The target is the OmpA-like domain-containing protein from Mycolicibacterium diernhoferi.

Target sequence: MIAELVKELKACPQARVSITGHTDDTVADAAGIELSARQAKAVADAFIRQGVSADRVTSSGAGATEPIAGNDTEAGRAQNRRVEITVS

Starting nanobody (VHH), numbered sequentially along the chain: QVQLQESGGGLVQAGGSLRLSCAASERTFDFRYRGWFRQAPGREREFLAQISLSGRTLYYAESVKDRTTISRDNAKNTVYLEMNNLNADDTGIYFCAADLDGSRKEPGEMDYWGQGTQVTVSS

Backbone model:
């Protein structure tokens, strides 16, 4: 996923990328935010290693606060365990 | 009456790559999200990736993010899934799906689903 987005970001030097990590609700609030932040940072670091300027890349952890599916099934929890990438 | 049609499934060797396409039959509205799911035998349907209308917001399931790419071609009204380094656990039926208005109520709920395409990974 990263190499294709890096090509887009290099072709558009004013574009920025934001990475948000997400967990399901089985991880405690503070631990979930910390875990998702580390997951997002790992992706952000990969963009930077491939040559995207650090000031164009942001990362954060949302923990379980932004579900896109229900947390009462494993299928929904798996959907919530995700990385979100926004190119602006 | 939108229909989603997957193509590109079939037999793939382990370690190989998969490229699936999903064309929508009609363009009276743009979908808010288009996505890919799969279902292995005896397992629940699993989210893989989804992409927004503009192509600027992408979600990847944590479990596959490092070998998976979703993309779209708006001129062809088509979304694509690429997945590299396939193994036997990737065998299953792959579905494309679409969400029109962002109203998400249930896990993996989308407004429209394709019929699915079989992908089989051989050793």
């Amino acid at each position: 996923m990263i190499a294709e987005l890096v090509k887009e970001l290099k072709a558009c030097p004013q574009a920025r990328v934001s990475i948000t990590g997400h967990t399901d609700d089985t991880v405690a609030d503070a631990a979930g935010i910390e875990l998702s932040a580390r997951q997002a940072k790992a992706v952000a670091d990969a963009f930077i290693r491939q040559g995207v300027s650090a000031d164009r890349v942001t990362s954060s952890g949302a923990g379980a606060t932004e579900p896109i599916a229900g947390n009462d099934t494993e299928a929904g929890r798996a959907q919530n365990r995700r990385v979100e990438i926004t190119v602006s | 009456q939108v229909q989603l049609q997957e193509s590109g499934g079939g037999l793939v060797q382990a370690g190989g790559s998969l490229r699936l396409s999903c064309a929508a039959s009609e363009r009276t509205f743009d979908f808010r999200y288009r996505g890919w799911f799969r279902q292995a035998p005896g397992r629940e349907r699993e989210f893989l990736a989804q992409i927004s209308l503009s192509g600027r917001t992408l979600y990847y399931a944590e479990s596959v993010k490092d070998r998976t790419t979703i993309s779209r071609d708006n001129a062809k009204n088509t979304v694509y899934l690429e997945m590299n380094n396939l193994n036997a656990d990737d065998t299953g039926i792959y579905f494309c799906a679409a969400d029109l208005d962002g109203s998400r109520k249930e896990p993996g709920e989308m407004d429209y689903w394709g019929q699915g395409t079989q992908v089989t990974v051989s050793s």

All structures here are computer models, and the effects on binding are predicted from their interfaces, not measured.

## Step 1: positions 58 and 104

L58D/R104M ranks far lower than the starting design, and the variant cannot be placed reliably on the target. In the starting model, the binder's CDR2 residue Leu58 forms a backbone hydrogen bond with Ile85 in a target strand, while Arg104 in CDR3 only grazes target Ile68 and Gln79. Aspartate is a poor strand former and may disturb the pairing, but the two substitutions cannot be separated.

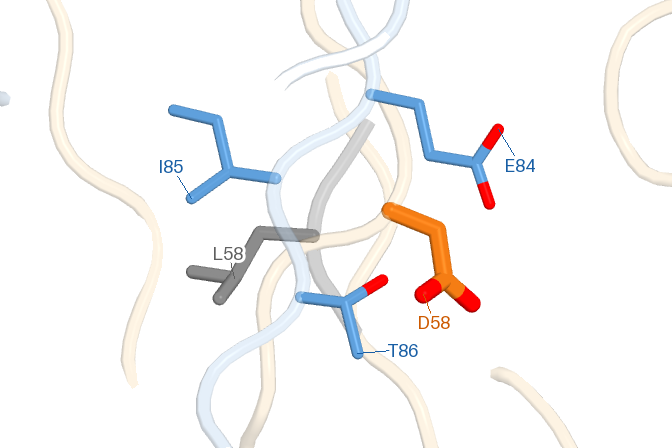
L58D overlaid on the earlier pose near target Glu84, Ile85 and Thr86, with the old side chain gray, the new one orange and target residues blue. Throughout, dashed lines are the polar contacts of just the one model drawn; only those that persist from model to model count as bonds in the text.

## Step 2: position 57

The calculation strongly disfavors T57M relative to the starting design. Thr57 in CDR2 lies lightly against target Glu84, Ile85 and Thr86, and with methionine no dependable binding arrangement emerges. Since this is the only change, the position matters more than its faint contacts suggest. A short, β-branched threonine plausibly suits the strand pairing better than a long, flexible side chain.

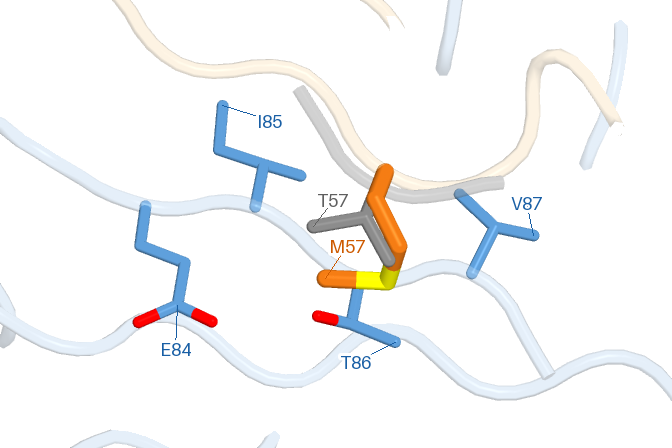
T57M overlaid on the earlier pose, beside target Glu84 to Val87.

## Step 3: positions 56 and 59

R56W/Y59D comes out far behind in the prediction, so the starting design stays. In CDR2, Arg56 rests against target Val87 and hydrogen-bonds to its backbone, while Tyr59 contacts target Ile68 and Glu84. The variant has no well-defined pose. Asp59 would put a negative charge near Glu84, and tryptophan is bulky, so either could be responsible.

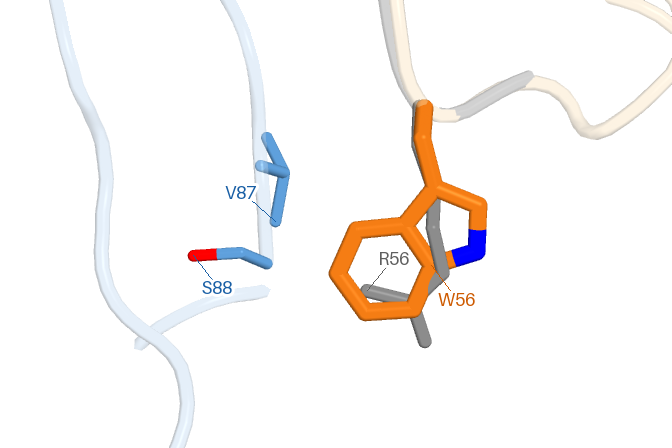
R56W overlaid on the earlier pose, beside target Val87 and Ser88.

## Step 4: positions 34 and 107

R34Q/P107L ranks higher and becomes the best design so far. Position 34 in CDR1 makes no lasting contact with the target as either arginine or glutamine. In CDR3, Pro107 sits against target Gly70, whereas Leu107 merely brushes Gln79. These contacts do not explain the gain, although removing proline may give the loop more freedom.

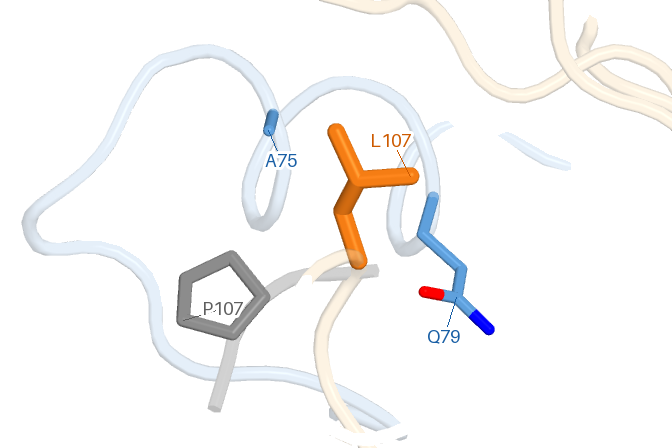
P107L near target Ala75 and Gln79, with the old binder overlaid on the new pose.

## Step 5: position 56

R56M is favored by the calculation and is carried forward. Met56 keeps the backbone pairing and close contact with target Val87, giving up arginine's additional hydrogen bond to that residue and its contact with Ser88. An uncharged, nonpolar side chain plausibly makes a better neighbor for valine.

Contacts also appear elsewhere. The binder's framework residue Thr68 pairs its backbone with target Met1, framework Thr69 meets target Glu4, and Leu107 reaches target Ala69.

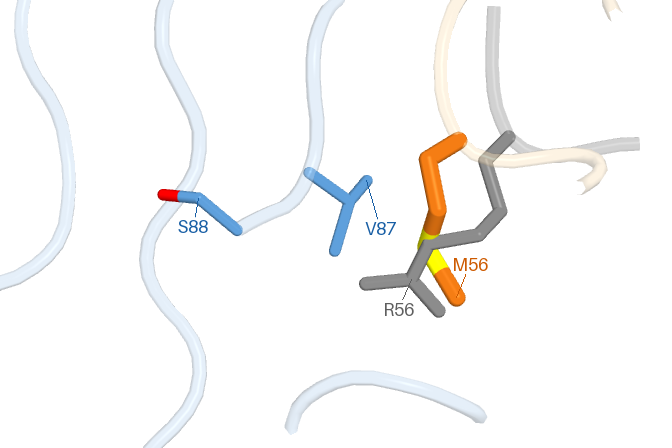
R56M beside target Val87 and Ser88.

## Step 6: positions 59 and 104

Y59V/R104Y comes out ahead in the prediction and becomes the best design so far. Val59 retains tyrosine's contacts with target Arg82 and Glu84 but no longer reaches Ile68, and the binder's Thr57 now settles against Glu84. Neither residue at position 104 engages the target steadily.

The gain comes even though Leu107 loosens from target Ala69 and the binder's Gly108 loses a backbone hydrogen bond to target Ile68. Valine's preference for strands may help, though Tyr104 could contribute indirectly.

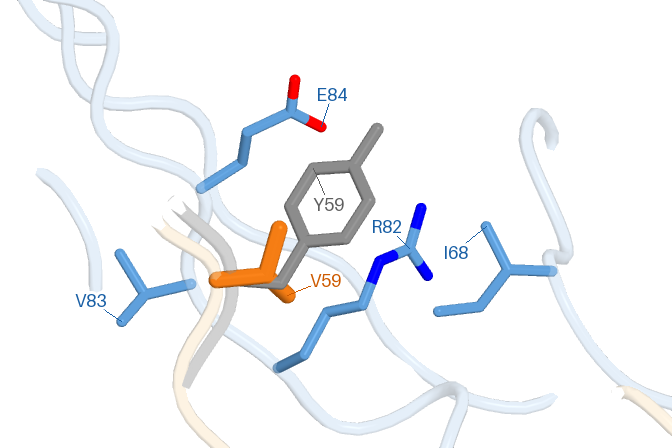
Y59V among target Ile68, Arg82, Val83 and Glu84.

## Step 7: positions 56 and 108

M56E/G108Y ranks lower than the best design so far and is dropped. Glu56 preserves the backbone bond to target Val87, and the binder's Thr57 gains a hydrogen bond to target Thr86. Position 108 in CDR3 has no steady contact before or after. The contacts show no clear cause, but a charge beside nonpolar Val87 may be costly.

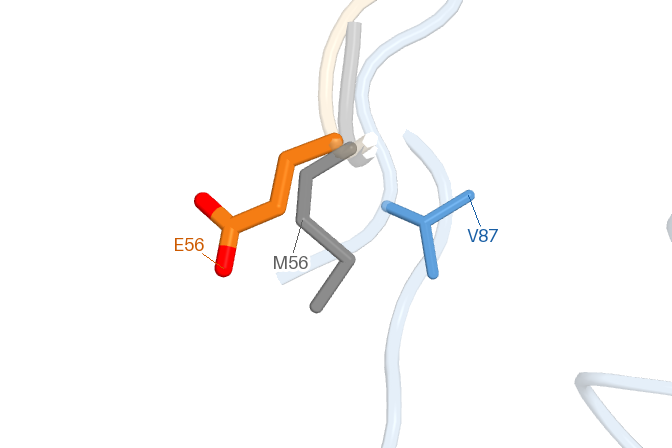
M56E beside target Val87.

## Step 8: positions 58 and 59

With L58V/V59G, the design falls far behind in the prediction. Val58 still pairs with the backbone of target Ile85, but Gly59 gives up valine's contacts with target Arg82 and Glu84 and only skims Val83 and Glu84. The binder's Thr57 also lifts away from Glu84.

New hydrogen bonds from the binder's Gln50 to target Glu84 and from Thr57 to target Thr86 do not compensate. Glycine probably leaves the strand too flexible and poorly packed, though Val58 may share the cost.

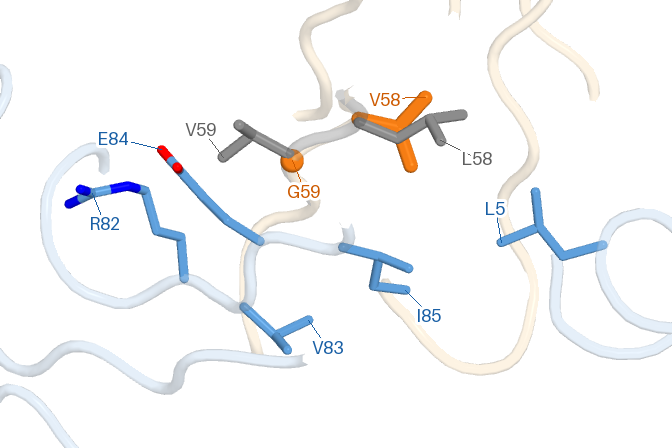
L58V/V59G with target Leu5 and Arg82 to Ile85.

## Step 9: positions 107 and 108

L107I/G108Y ranks about level with the best design so far, which is retained. Leu107 lightly touches target Ala69 and Gln79, while Ile107 rests against Ala75. Tyr108, like glycine, finds no steady partner. Its apparent tolerance here points toward Glu56 as the liability in step 7, without proving it.

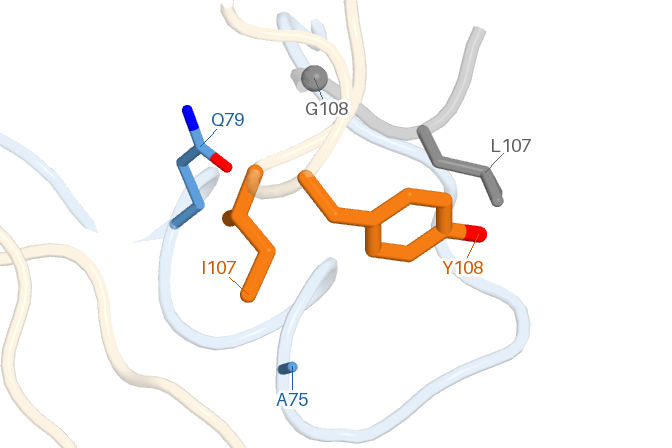
L107I/G108Y near target Ala75 and Gln79, with the old binder overlaid on the new pose.

## Step 10: positions 58 and 107

The calculation neither favors nor disfavors L58R/L107G, and it is not adopted. Arg58 keeps the backbone bond to target Ile85, lies against Leu5 and forms a salt bridge with Glu8. Gly107 makes only glancing contact with target Gly70, Thr73, Ala75 and Gly76.

Elsewhere, the binder's Thr57 bonds to target Thr86 and Tyr104 meets target Gly70, but Thr69 loses its packing against target Met1. Gains and losses may cancel, or the salt bridge may simply add little.

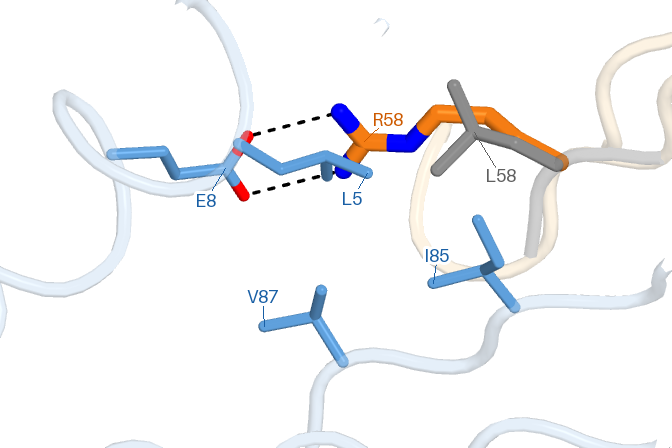
L58R with target Leu5, Glu8, Ile85 and Val87.

## Step 11: positions 59 and 106

V59F/E106A is strongly disfavored by the calculation. Phe59 contacts target Arg82 and Glu84 and extends to Ile68, much as tyrosine did, while Thr57 again loses its packing against Glu84. In CDR3, Glu106 grazes target Ala69 and Gly70, and Ala106 grazes Ile68 and Ala69.

The binder's Glu82 also moves away from the like-charged target Glu4, which would ordinarily help. A ring at 59 may crowd its neighbors, consistent with step 6, but the contacts do not account for so large a drop, and E106A may contribute.

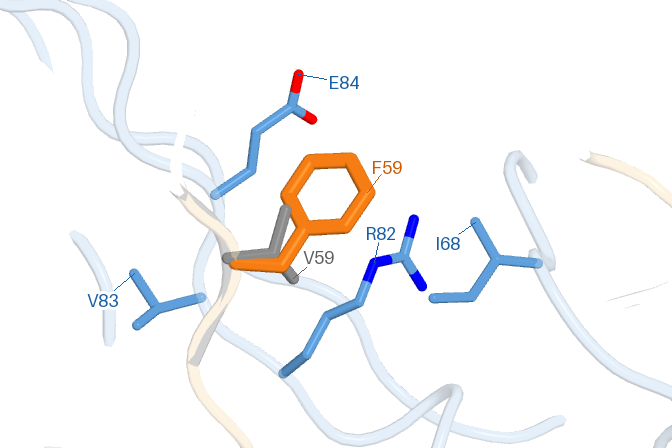
V59F among target Ile68, Arg82, Val83 and Glu84.

## Step 12: positions 107 and 108

L107F/G108Q ranks higher and takes over as the best design so far. Where Leu107 made only faint contacts, Phe107 lies along the target loop formed by Pro67, Ile68, Ala69 and Gly70. Gln108 makes a backbone hydrogen bond with Ile68 that glycine was not making.

A broad, nonpolar ring suits this largely nonpolar loop and may hold CDR3 in place for the bond. How the gain divides between the two substitutions is unknown.

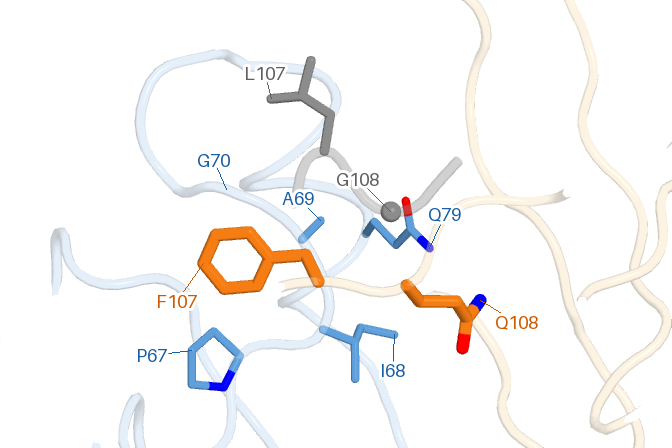
L107F/G108Q with target Pro67 to Gly70 and Gln79, the old binder overlaid on the new pose.

## Step 13: positions 57 and 107

T57I/F107Y ranks far lower and is discarded. The binder adopts a different pose, with Ile57 against target Met1 instead of Glu84, and Tyr107 against target Leu5 and Glu8 instead of the Pro67–Gly70 loop. Both substitutions look conservative, yet one removes a hydroxyl and the other adds one. Step 2 makes position 57 a suspect, although the tyrosine may also matter.

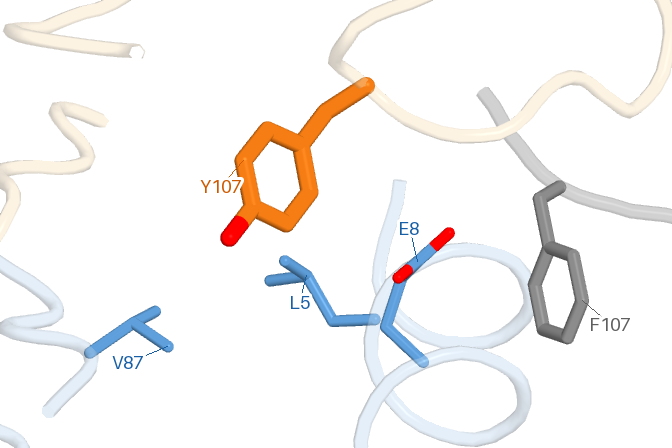
F107Y near target Leu5, Glu8 and Val87, with the old binder overlaid on the new pose.

## Step 14: positions 58 and 107

L58Y/F107I comes out behind the best design so far. Tyr58 keeps the backbone bond to target Ile85, contacts Leu5 and hydrogen-bonds to Glu8, while Thr57 gains a bond to target Thr86. Ile107, however, only brushes target Ile68 and Gln79, and Gln108 loses its bond to Ile68.

Met56 and Thr57 also loosen from target Val87 and Glu84, respectively. The weaker hold on both loop and strand seems to outweigh the new contacts.

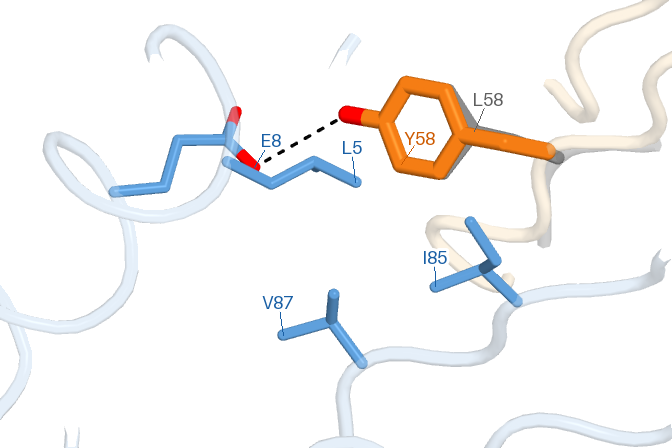
L58Y with target Leu5, Glu8, Ile85 and Val87.

## Step 15: positions 58 and 107

The calculation disfavors L58T/F107R. Thr58 maintains the pairing with target Ile85, and Thr57 bonds to target Thr86, but Arg107 retains only a faint contact with target Ile68. Gln108 again loses its bond to Ile68, and the binder's framework Glu44 loses one to the backbone of target Ala75. Together with step 14, this suggests that the phenylalanine ring supports the neighboring backbone bond, though both variants also alter position 58.

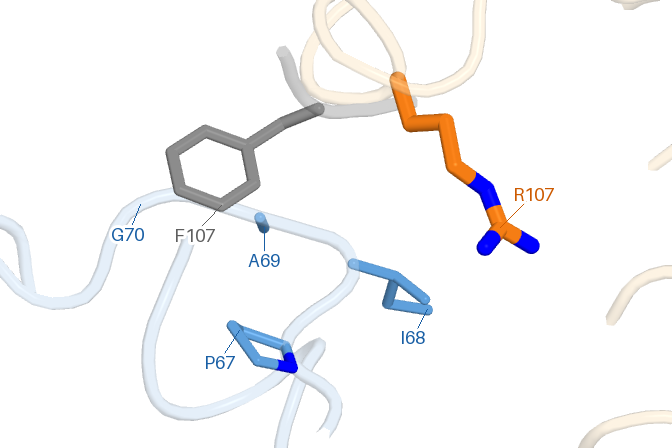
F107R beside target Pro67, Ile68, Ala69 and Gly70.

## Step 16: position 57

T57S ranks lower than the best design so far. Serine lacks threonine's methyl group, and it trades the packing against target Glu84 for slight contact with Ile85 and Thr86.

The effects spread across the binder: Thr68 and Thr69 lose contacts with target Met1, and Phe107 with target Pro67. In exchange, Leu58 meets target Leu5 and Tyr60 bonds to the Met1 backbone. A hydroxyl alone appears insufficient, so threonine's branched shape probably helps seat the strand.

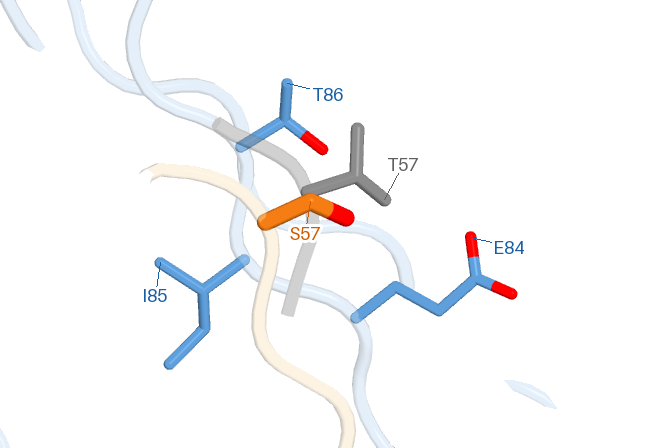
T57S beside target Glu84, Ile85 and Thr86.

## Step 17: positions 56 and 57

M56G/T57E comes out far behind in the prediction and is not kept. No reliable pose remains to replace the one in which Met56 engages target Val87 and Thr57 rests on target Glu84. Glycine removes a nonpolar side chain and loosens the backbone, while glutamate would bring a like charge toward Glu84. Either could disrupt the pairing.

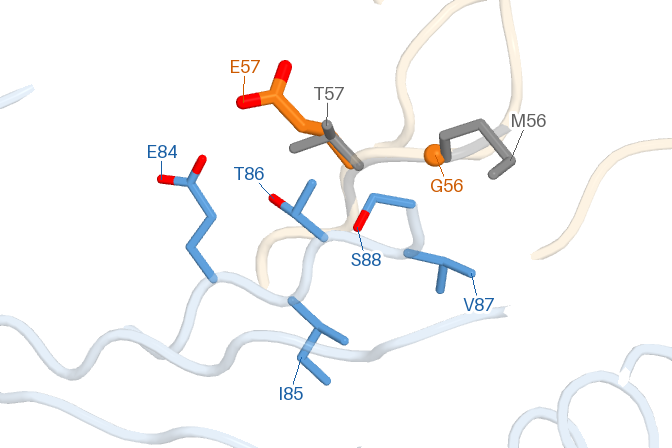
M56G/T57E overlaid on the earlier pose, along target Glu84 to Ser88.

## What the predictions favor

The best design overall comes from step 12 and carries R34Q/R56M/Y59V/R104Y/P107F/G108Q. It ranks far higher than the starting design, and its interface is predicted with confidence.

Final sequence: QVQLQESGGGLVQAGGSLRLSCAASERTFDFRYQGWFRQAPGREREFLAQISLSGMTLVYAESVKDRTTISRDNAKNTVYLEMNNLNADDTGIYFCAADLDGSYKEFQEMDYWGQGTQVTVSS

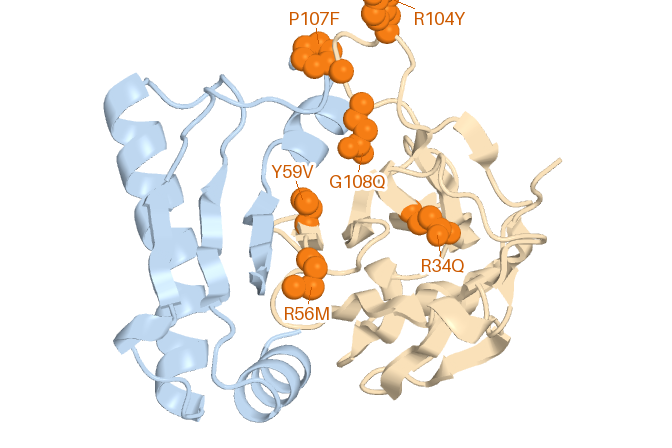
The final complex, with the target pale blue, the binder pale orange and side chains that differ from the start as orange spheres.

The predictions favor an interface built on backbone pairing, with binder positions 56, 58, 60 and 62 bonded to target Val87, Ile85, Val83 and Arg81, respectively. Framework residues surround this core. Tyr60, Lys65, Thr68 and Thr69 gather around target Met1, while Glu44 and Phe47 meet target Ala75 and Gln79. These framework positions are never varied, so their side-chain preferences remain untested.

In CDR2, the calculation prefers nonpolar methionine at 56 and threonine at 57, both supported by single substitutions. Compact valine appears best at 59. Position 58 keeps its backbone bond with several side chains, but no variant reaching target Glu8 improves on those with leucine. In CDR3, the favored pair is Phe107, covering the target's Pro67–Gly70 loop, and Gln108, bonded to the Ile68 backbone.

The predictions argue against replacing Thr57 or Phe107, and against glycine or acidic residues at binder positions 56 to 59, though much of that evidence comes from paired substitutions. Above all, they favor preserving the strand pairing and loop contact over adding polar contacts elsewhere.